# Mutating a minibinder against a bacterial phage-related protein

The target was a bacterial phage-related protein, with this sequence: MSKWRIEYYEDHRGDKPVEAYIDSLPVEKQANIFRLFDLLEEFGIQLGTPYLKHIEGKIWEMRPGSERILYFTFTGRKFVLLNGFTKKTRKTPKKEIKIAQKRKKDYEEKNKC

The starting minibinder was: QTKAERRQAFKKKQMALFRPLIERSQKEYAKDPSTEDAFMALFMELLSLGGSDLDDEALEEIRKRLDAMEQ

Computed backbone of the complex, before any changes:
């Protein structure tokens, strides 16, 4: 069975916002996020709720502690990581959702067909 | 036994606990969403193991807690 893959969204400048977010975190938090990525590669979307939660439209979030990573799934069994932030409330801020939606649209336009 | 072999054995035990934890948490969440916080806490405990310290006792404690949740 094909393995799921993790892919960082890359903007027009070549920057990877989620990679930069993770790099800003303490080493132990980074390690937990990478262990979660290993699980995602193993279980894919079957990891499921409550560890993966639907947010809006095709935008989902993964929850490696107090960190949140917004993503969507794309053809070829990919988790495309769009936005990362540290949670301050139970609800995902509208600002972060808007950022993720814009990046998803940009990714889809660049990766058509 | 080498350090690499001990680390691999630990990871195998850890992965073996993730599968029933994930399956159980999804089933219980579907019945009662208030179970979310308890399963998230246990998930994060398990996820955090296996750094520089291979804590087999912590793994065994998680296994016992998971078994006790079955009824």
């Amino acid at each position: 069975m094909s393995k799921w893959r993790i892919e960082y969204y890359e903007d027009h400048r070549g920057d990877k916002p989620v990679e930069a977010y993770i790099d800003s975190l303490p080493v132990e938090k980074q390690a937990n996020i990478f262990r979660l990525f290993d699980l995602l590669e193993e279980f894919g979307i079957q990891l499921g709720t409550p560890y993966l939660k639907h947010i809006e439209g095709k935008i989902w979030e993964m929850r490696p502690g107090s960190e949140r990573i917004l993503y969507f799934t794309f053809t070829g069994r990919k988790f495309v990581l769009l936005n990362g932030f540290t949670k301050k409330t139970r609800k995902t801020p509208k600002k972060e959702i808007k950022i993720a939606q814009k990046r998803k649209k940009d990714y889809e336009e660049k990766n058509k067909c | 036994q080498t350090k690499a072999e001990r680390r691999q054995a630990f990871k195998k035990k850890q992965m073996a606990l993730f599968r029933p934890l994930i399956e159980r948490s999804q089933k219980e969440y579907a019945k009662d969403p208030s179970t979310e916080d308890a399963f998230m806490a246990l998930f994060m405990e398990l996820l955090s193991l296996g750094g520089s310290d291979l804590d087999d006792e912590a793994l065994e404690e998680i296994r016992k807690r998971l078994d006790a949740m079955e009824q």

All structures and changes in binding described here were computed, and none was confirmed by measurement.

## Step 1: Leu21→Ile/Met44→Asn

The starting design was the first template, meaning the best design so far. Its Leu21, in helix 1, grazed target Tyr51, while Met44, in helix 2, rested against target Pro64 and Gly65.

As a variant of the template, Leu21→Ile/Met44→Asn was predicted to be a much weaker binder and was dropped. Ile21 had no lasting target contact, and Asn44 hydrogen-bonded to the target's Gly65 backbone but no longer reached Pro64. Reduced nonpolar contact may have contributed, though neither mutation could be blamed alone.

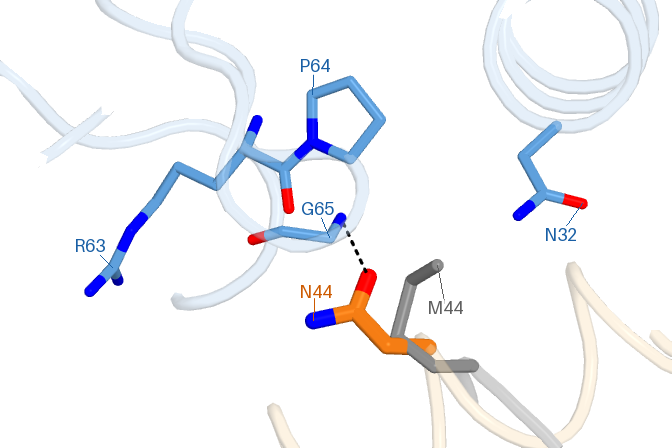
Met44→Asn near target Asn32, Arg63, Pro64 and Gly65, with the old side chain gray, the new one orange and target residues blue. Here and below, any dashes link polar atoms that lie close in one sampled model; the text counts only contacts that most of the models share.

## Step 2: Leu21→Ile/Gln26→Asn

Both mutations lay in helix 1, where Leu21 brushed target Tyr51 and Gln26 hydrogen-bonded to the backbone of target Gln46 and Leu47.

This variant's affinity was estimated to be far lower than the template's, so it was discarded. Ile21 still only skimmed Tyr51, and the shorter Asn26 bonded to the backbone of target Leu47 and Thr49. These modest shifts did not explain so large a drop.

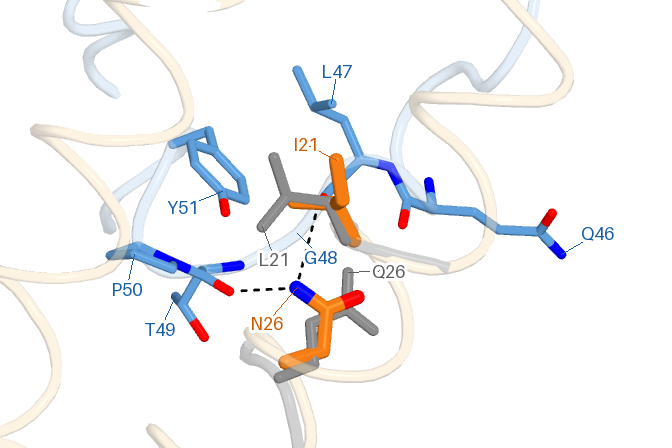
Leu21→Ile/Gln26→Asn beside the target stretch from Gln46 to Tyr51.

## Step 3: Leu21→Phe/Phe39→Leu

Binder Leu21 and Phe39, the latter in helix 2, each made glancing contact with target Tyr51.

Modelling suggested that swapping them hindered recognition of the target, and the template stayed. Neither new side chain engaged Tyr51 more closely. Binder Ser25 lost its packing against that ring, as did binder Phe43 against target Leu47, which perhaps outweighed a new salt bridge from binder Lys11 to target Asp38.

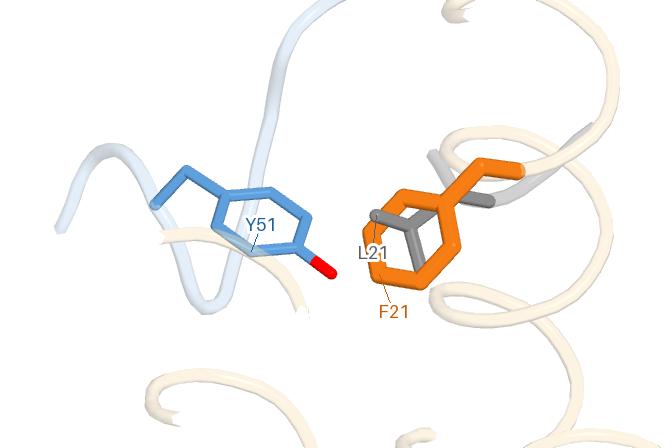
Leu21→Phe next to target Tyr51.

## Step 4: Ser25→Gly/Met44→Asn

Ser25, in helix 1, touched and hydrogen-bonded to target Tyr51, while Met44 lay over target Pro64 and Gly65.

Ser25→Gly/Met44→Asn left the design a stronger predicted binder, and it became the template. Gly25 made only faint contact with target Pro50 and Tyr51, but its neighbours engaged: Leu21 gained a backbone hydrogen bond with Tyr51, Ile22 settled against that ring, and Tyr29 reached Pro50. Asn44 again bonded to the target's Gly65 backbone. Glycine usually costs helix stability, but removing a side chain may have let helix 1 sit closer. Neither mutation was tested alone.

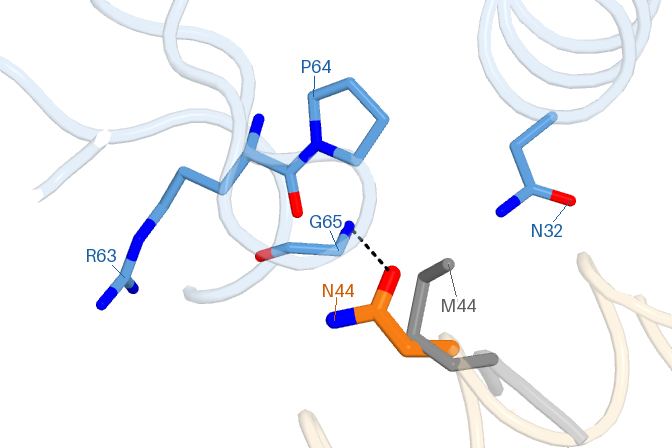
Met44→Asn with target Asn32, Arg63, Pro64 and Gly65.

## Step 5: Leu21→Ile/Phe39→Tyr

In the new template, Leu21 shared a backbone hydrogen bond with target Tyr51, which binder Phe39 only brushed.

Relative to the template, this variant was modelled as a much weaker binder and was set aside. Ile21 lost the hydrogen bond, although binder Ile22 picked one up, and Tyr39 remained marginal. Binder Leu49 also lost its backbone bond with target Arg35. The binder may have shifted, with nothing gained from the added hydroxyl.

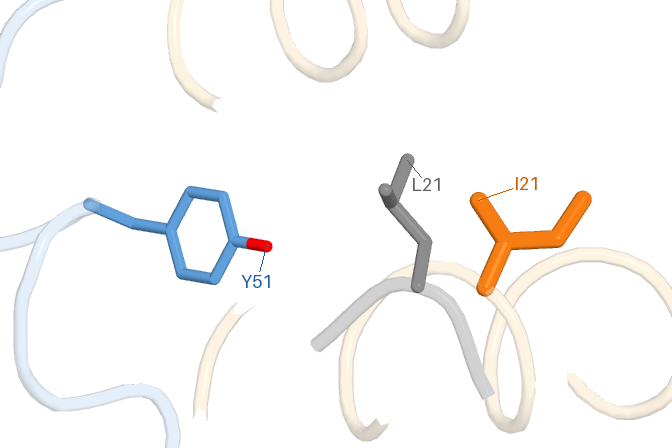
Leu21→Ile beside target Tyr51.

## Step 6: Phe43→Tyr/Leu47→Ile

In helix 2, binder Phe43 nestled among target Leu36, Leu39, Leu47 and Tyr51. Binder Leu47 lay against target Asn32, Arg35, Leu36 and Pro64, with a backbone hydrogen bond to Arg35.

The variant's affinity was estimated to be lower than the template's, and it was not kept. Tyr43 retained only target Leu39 and Tyr51. Ile47 kept the backbone bond but packed only against target Asn32 and Leu39. A hydroxyl among leucines and a side chain branched nearer the backbone probably fitted this largely nonpolar patch less well.

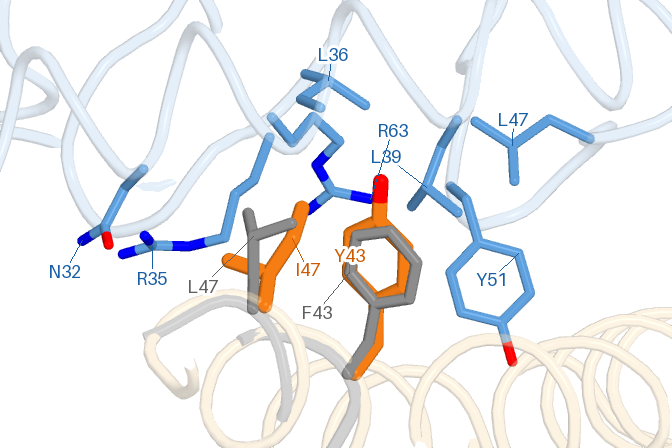
Phe43→Tyr/Leu47→Ile among target Asn32, Arg35, Leu36, Leu39, Leu47 and Tyr51.

## Step 7: Leu21→Pro/Leu47→Asp

Binder Leu21 held its backbone bond with target Tyr51, and binder Leu47 covered the patch around target Leu36 and Pro64.

Our model suggested that these mutations severely hindered recognition, so the template remained. The variant could not be placed reliably on the target, leaving its contacts unknown. Proline tends to break helices and burying aspartate is costly, so either could have been responsible.

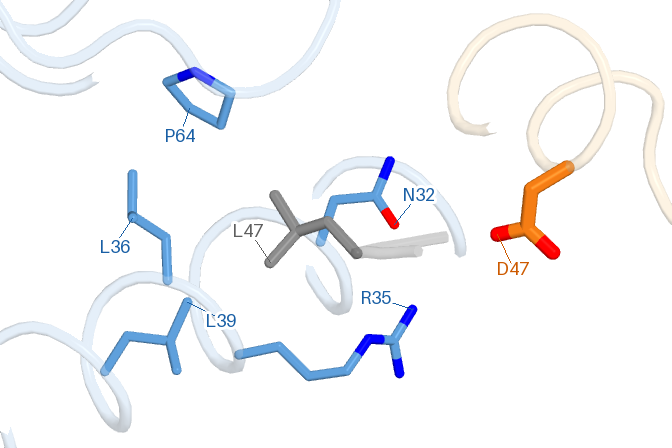
Leu47→Asp, overlaid on the template's pose, with target Asn32, Arg35, Leu36, Leu39 and Pro64.

## Step 8: Gln14→Glu/Tyr29→Leu

In helix 1, Gln14 lightly touched target Arg35, and Tyr29 leaned on target Thr49 and Pro50.

Gln14→Glu/Tyr29→Leu left a much weaker predicted binder and was rejected. Glu14 found no stable partner, while Leu29 kept both of the tyrosine's. Binder Arg19 lost its salt bridge to target Glu42 and its contact with target Phe43, while binder Arg6 and Arg7 reached target Gln30 and Phe34. That pattern suggested helix 1 had been repositioned unfavorably.

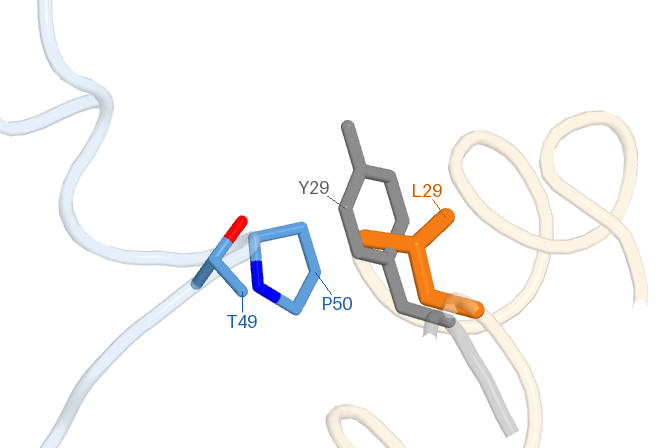
Tyr29→Leu against target Thr49 and Pro50.

## Step 9: Met15→Ile/Met40→Arg

Met15, in helix 1, contacted target Leu39 and Phe43. Met40, in helix 2, spanned target Pro50, Tyr51 and Arg63.

As a variant of the template, this pair was computed to bind far more weakly and was dropped. Ile15 traded target Leu39 for Glu42. Arg40 hydrogen-bonded to the target's Pro50 backbone but put a positive charge beside Arg63, which lost its salt bridge with binder Glu36. Repulsion was a likely contributor.

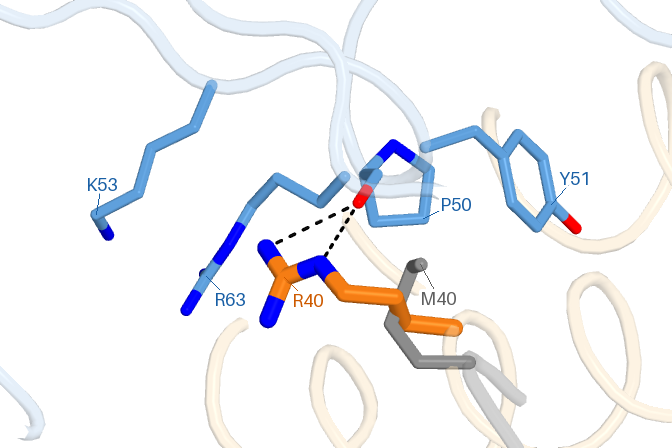
Met40→Arg near target Pro50, Tyr51, Lys53 and Arg63.

## Step 10: Leu21→Ile/Ser48→Trp

Binder Leu21 had its backbone bond with target Tyr51, while Ser48, at the end of helix 2, skirted target Asn32 and Arg35.

Estimated affinity fell far below the template's, and neither mutation was kept. Ile21 preserved the bond. Trp48 spread over target Glu28, Lys29 and Asn32 and made backbone bonds with Asn32 and Arg35, while binder Leu49 lost its own bond to Arg35. The bulky ring may have disturbed the adjoining loop, but the contacts did not clearly account for the loss.

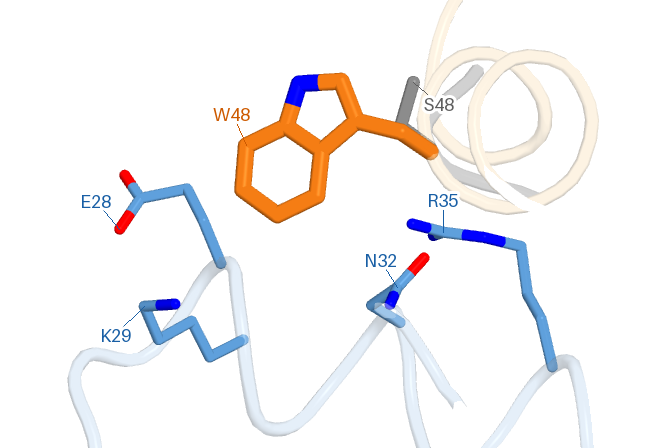
Ser48→Trp with target Glu28, Lys29, Asn32 and Arg35.

## Step 11: Asn44→Phe/Leu49→Ser

Binder Asn44 hydrogen-bonded to the backbone of target Gly65. Leu49, in the loop after helix 2, had a backbone bond with target Arg35.

Modelling suggested that the pair hindered recognition, so the template was unchanged. Phe44 covered target Pro64 and Gly65, but its ring could not supply the hydrogen bond, and Ser49 made no persistent contact. Binder Ile22 also left target Tyr51. The lost polar links plausibly cost more than the ring returned.

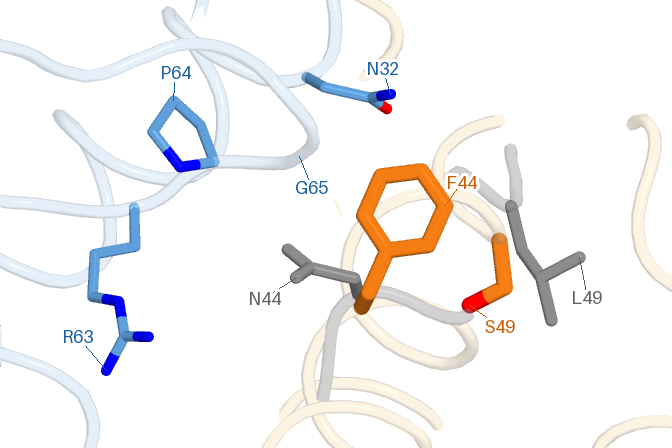
Asn44→Phe/Leu49→Ser with target Asn32, Arg63, Pro64 and Gly65.

## Step 12: Glu36→Arg/Leu47→Ile

Glu36, in helix 2, formed salt bridges with target Lys53 and Arg63. Binder Leu47 sat among target Asn32, Arg35, Leu36 and Pro64.

These mutations left the design a far weaker predicted binder and were discarded. Arg36 touched target Pro50 but faced the positive charges of Lys53 and Arg63, while Ile47 exchanged target Pro64 for Leu39. Binder Met40 and Asn44 also lost contacts. Turning attraction into repulsion was a likely cause, though Ile47 may have contributed.

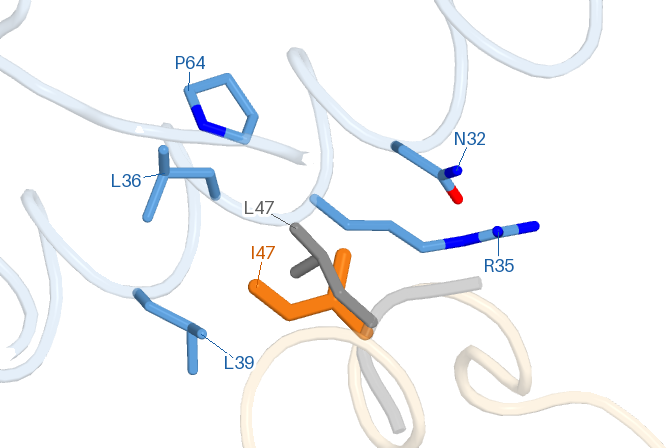
Leu47→Ile among target Asn32, Arg35, Leu36, Leu39 and Pro64.

## Step 13: Phe18→Leu/Glu36→Met

Phe18, in helix 1, rested on target Leu39, and binder Glu36 paired with target Lys53 and Arg63.

Compared with the template, this variant was expected to bind much more weakly and was not retained. No trustworthy model of the complex emerged. Methionine cannot form salt bridges and leucine offers less surface than phenylalanine, so both helices may have lost grip.

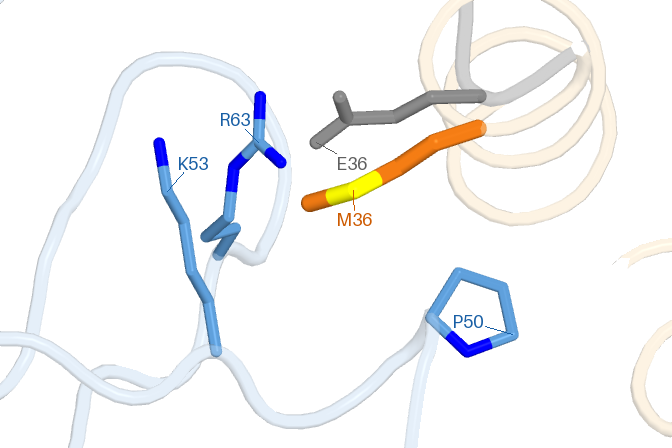
Glu36→Met near target Pro50, Lys53 and Arg63.

## Step 14: Leu47→Ser/Leu49→Phe

Binder Leu47 and Leu49 both made backbone bonds with target Arg35, and the former also pressed against target Asn32, Arg35, Leu36 and Pro64.

The variant's affinity was estimated to be much lower, so the template stood. Both backbone bonds survived and Ser47 added a hydrogen bond to target Asn32, but the leucine's packing was gone. A small polar side chain probably could not replace that buried surface.

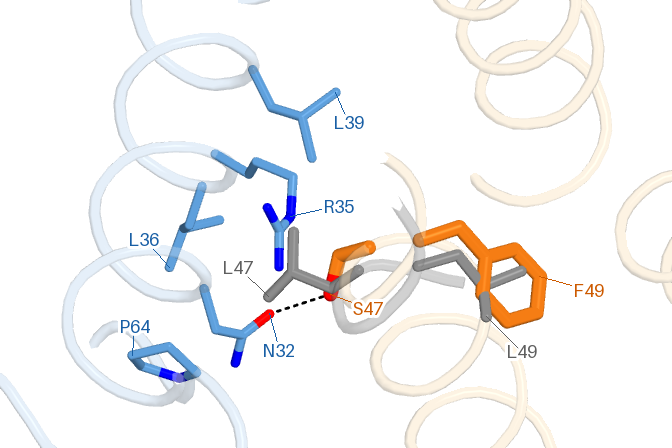
Leu47→Ser/Leu49→Phe with target Asn32, Arg35, Leu36, Leu39 and Pro64.

## Step 15: Leu21→Ile/Gln26→Asn

Binder Leu21 had a backbone bond with target Tyr51, and Gln26 bonded to the backbone of target Gln46 and Leu47.

Our model suggested that Leu21→Ile/Gln26→Asn enhanced recognition, and the variant became the template. Ile21 kept the bond and now also lay against Tyr51, while Asn26 bonded to the backbone of target Leu47 and Thr49.

The same pair had fared very poorly in step 2, on a template that differed only in lacking Gly25 and Asn44. One reading was that the space opened at position 25 let Ile21 reach the tyrosine and the shorter Asn26 bond comfortably. Ile21 was not sufficient by itself to rescue steps 5 and 10.

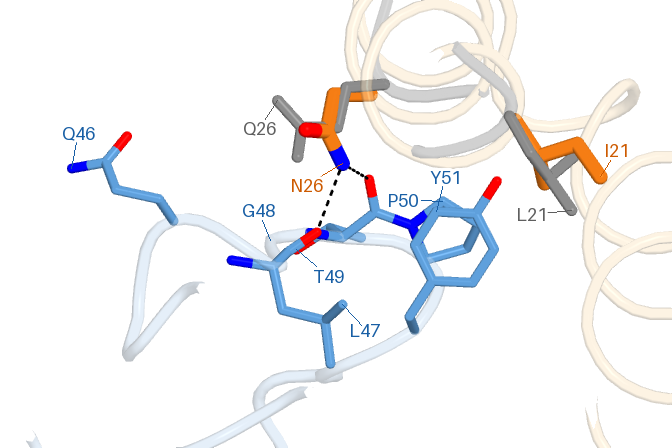
Leu21→Ile/Gln26→Asn along target Gln46 through Tyr51.

## Step 16: Phe39→Tyr/Glu61→Ala

Binder Phe39 grazed target Tyr51, and Glu61, in helix 3, had no regular target contact.

Phe39→Tyr/Glu61→Ala left the design a roughly equal binder by prediction, and the template was retained. Tyr39 stayed peripheral and Ala61 remained unengaged, which probably explained the tolerance.

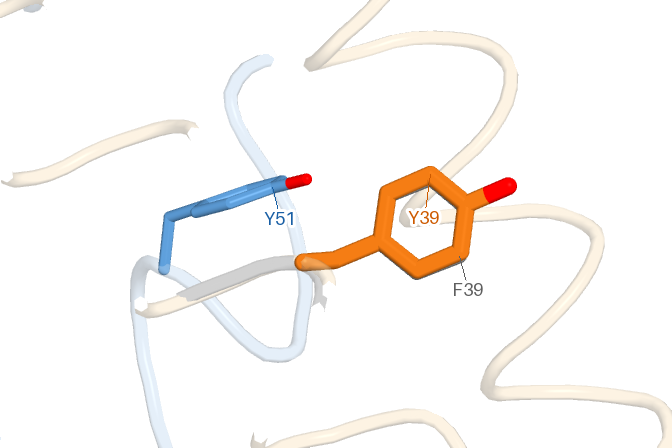
Phe39→Tyr beside target Tyr51.

## The resulting design and what the target wants

The best design carried Leu21→Ile/Ser25→Gly/Gln26→Asn/Met44→Asn. It was predicted to bind better than the starting design, with a confidently modelled interface.

Its sequence was: QTKAERRQAFKKKQMALFRPIIERGNKEYAKDPSTEDAFMALFNELLSLGGSDLDDEALEEIRKRLDAMEQ

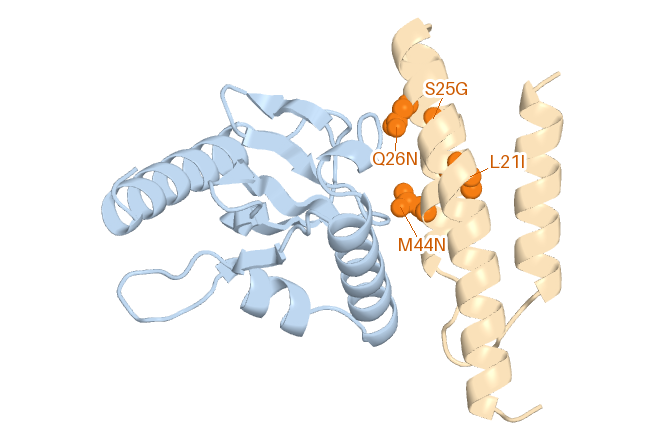
The whole final complex, with the target pale blue, the binder pale orange and side chains that differ from the start as orange spheres.

The predictions favored a nonpolar core, with binder Met15, Phe18, Ile22, Phe43 and Leu47 covering the surface around target Leu36, Leu39 and Phe43. Around target Thr49, Pro50 and Tyr51, they favored binder Tyr29 and an uncharged Met40, along with a tiny residue at 25. Ile21 and Asn26 helped as a pair only once Gly25 and Asn44 were present, with the short amides at 26 and 44 bonding to target backbone.

The favored designs also kept complementary charges: binder Arg19 with target Glu42, binder Glu36 with target Lys53 and Arg63, and binder Asp37 with target Arg90. Binder positions 47 and 49 held target Arg35 through backbone bonds.

On the binder, the predictions argued against positive charge at 36 or 40, polar or beta-branched residues at 47, tyrosine at 43, tryptophan at 48 and proline at 21. Because every mutation came with a partner, each of these preferences remained an inference.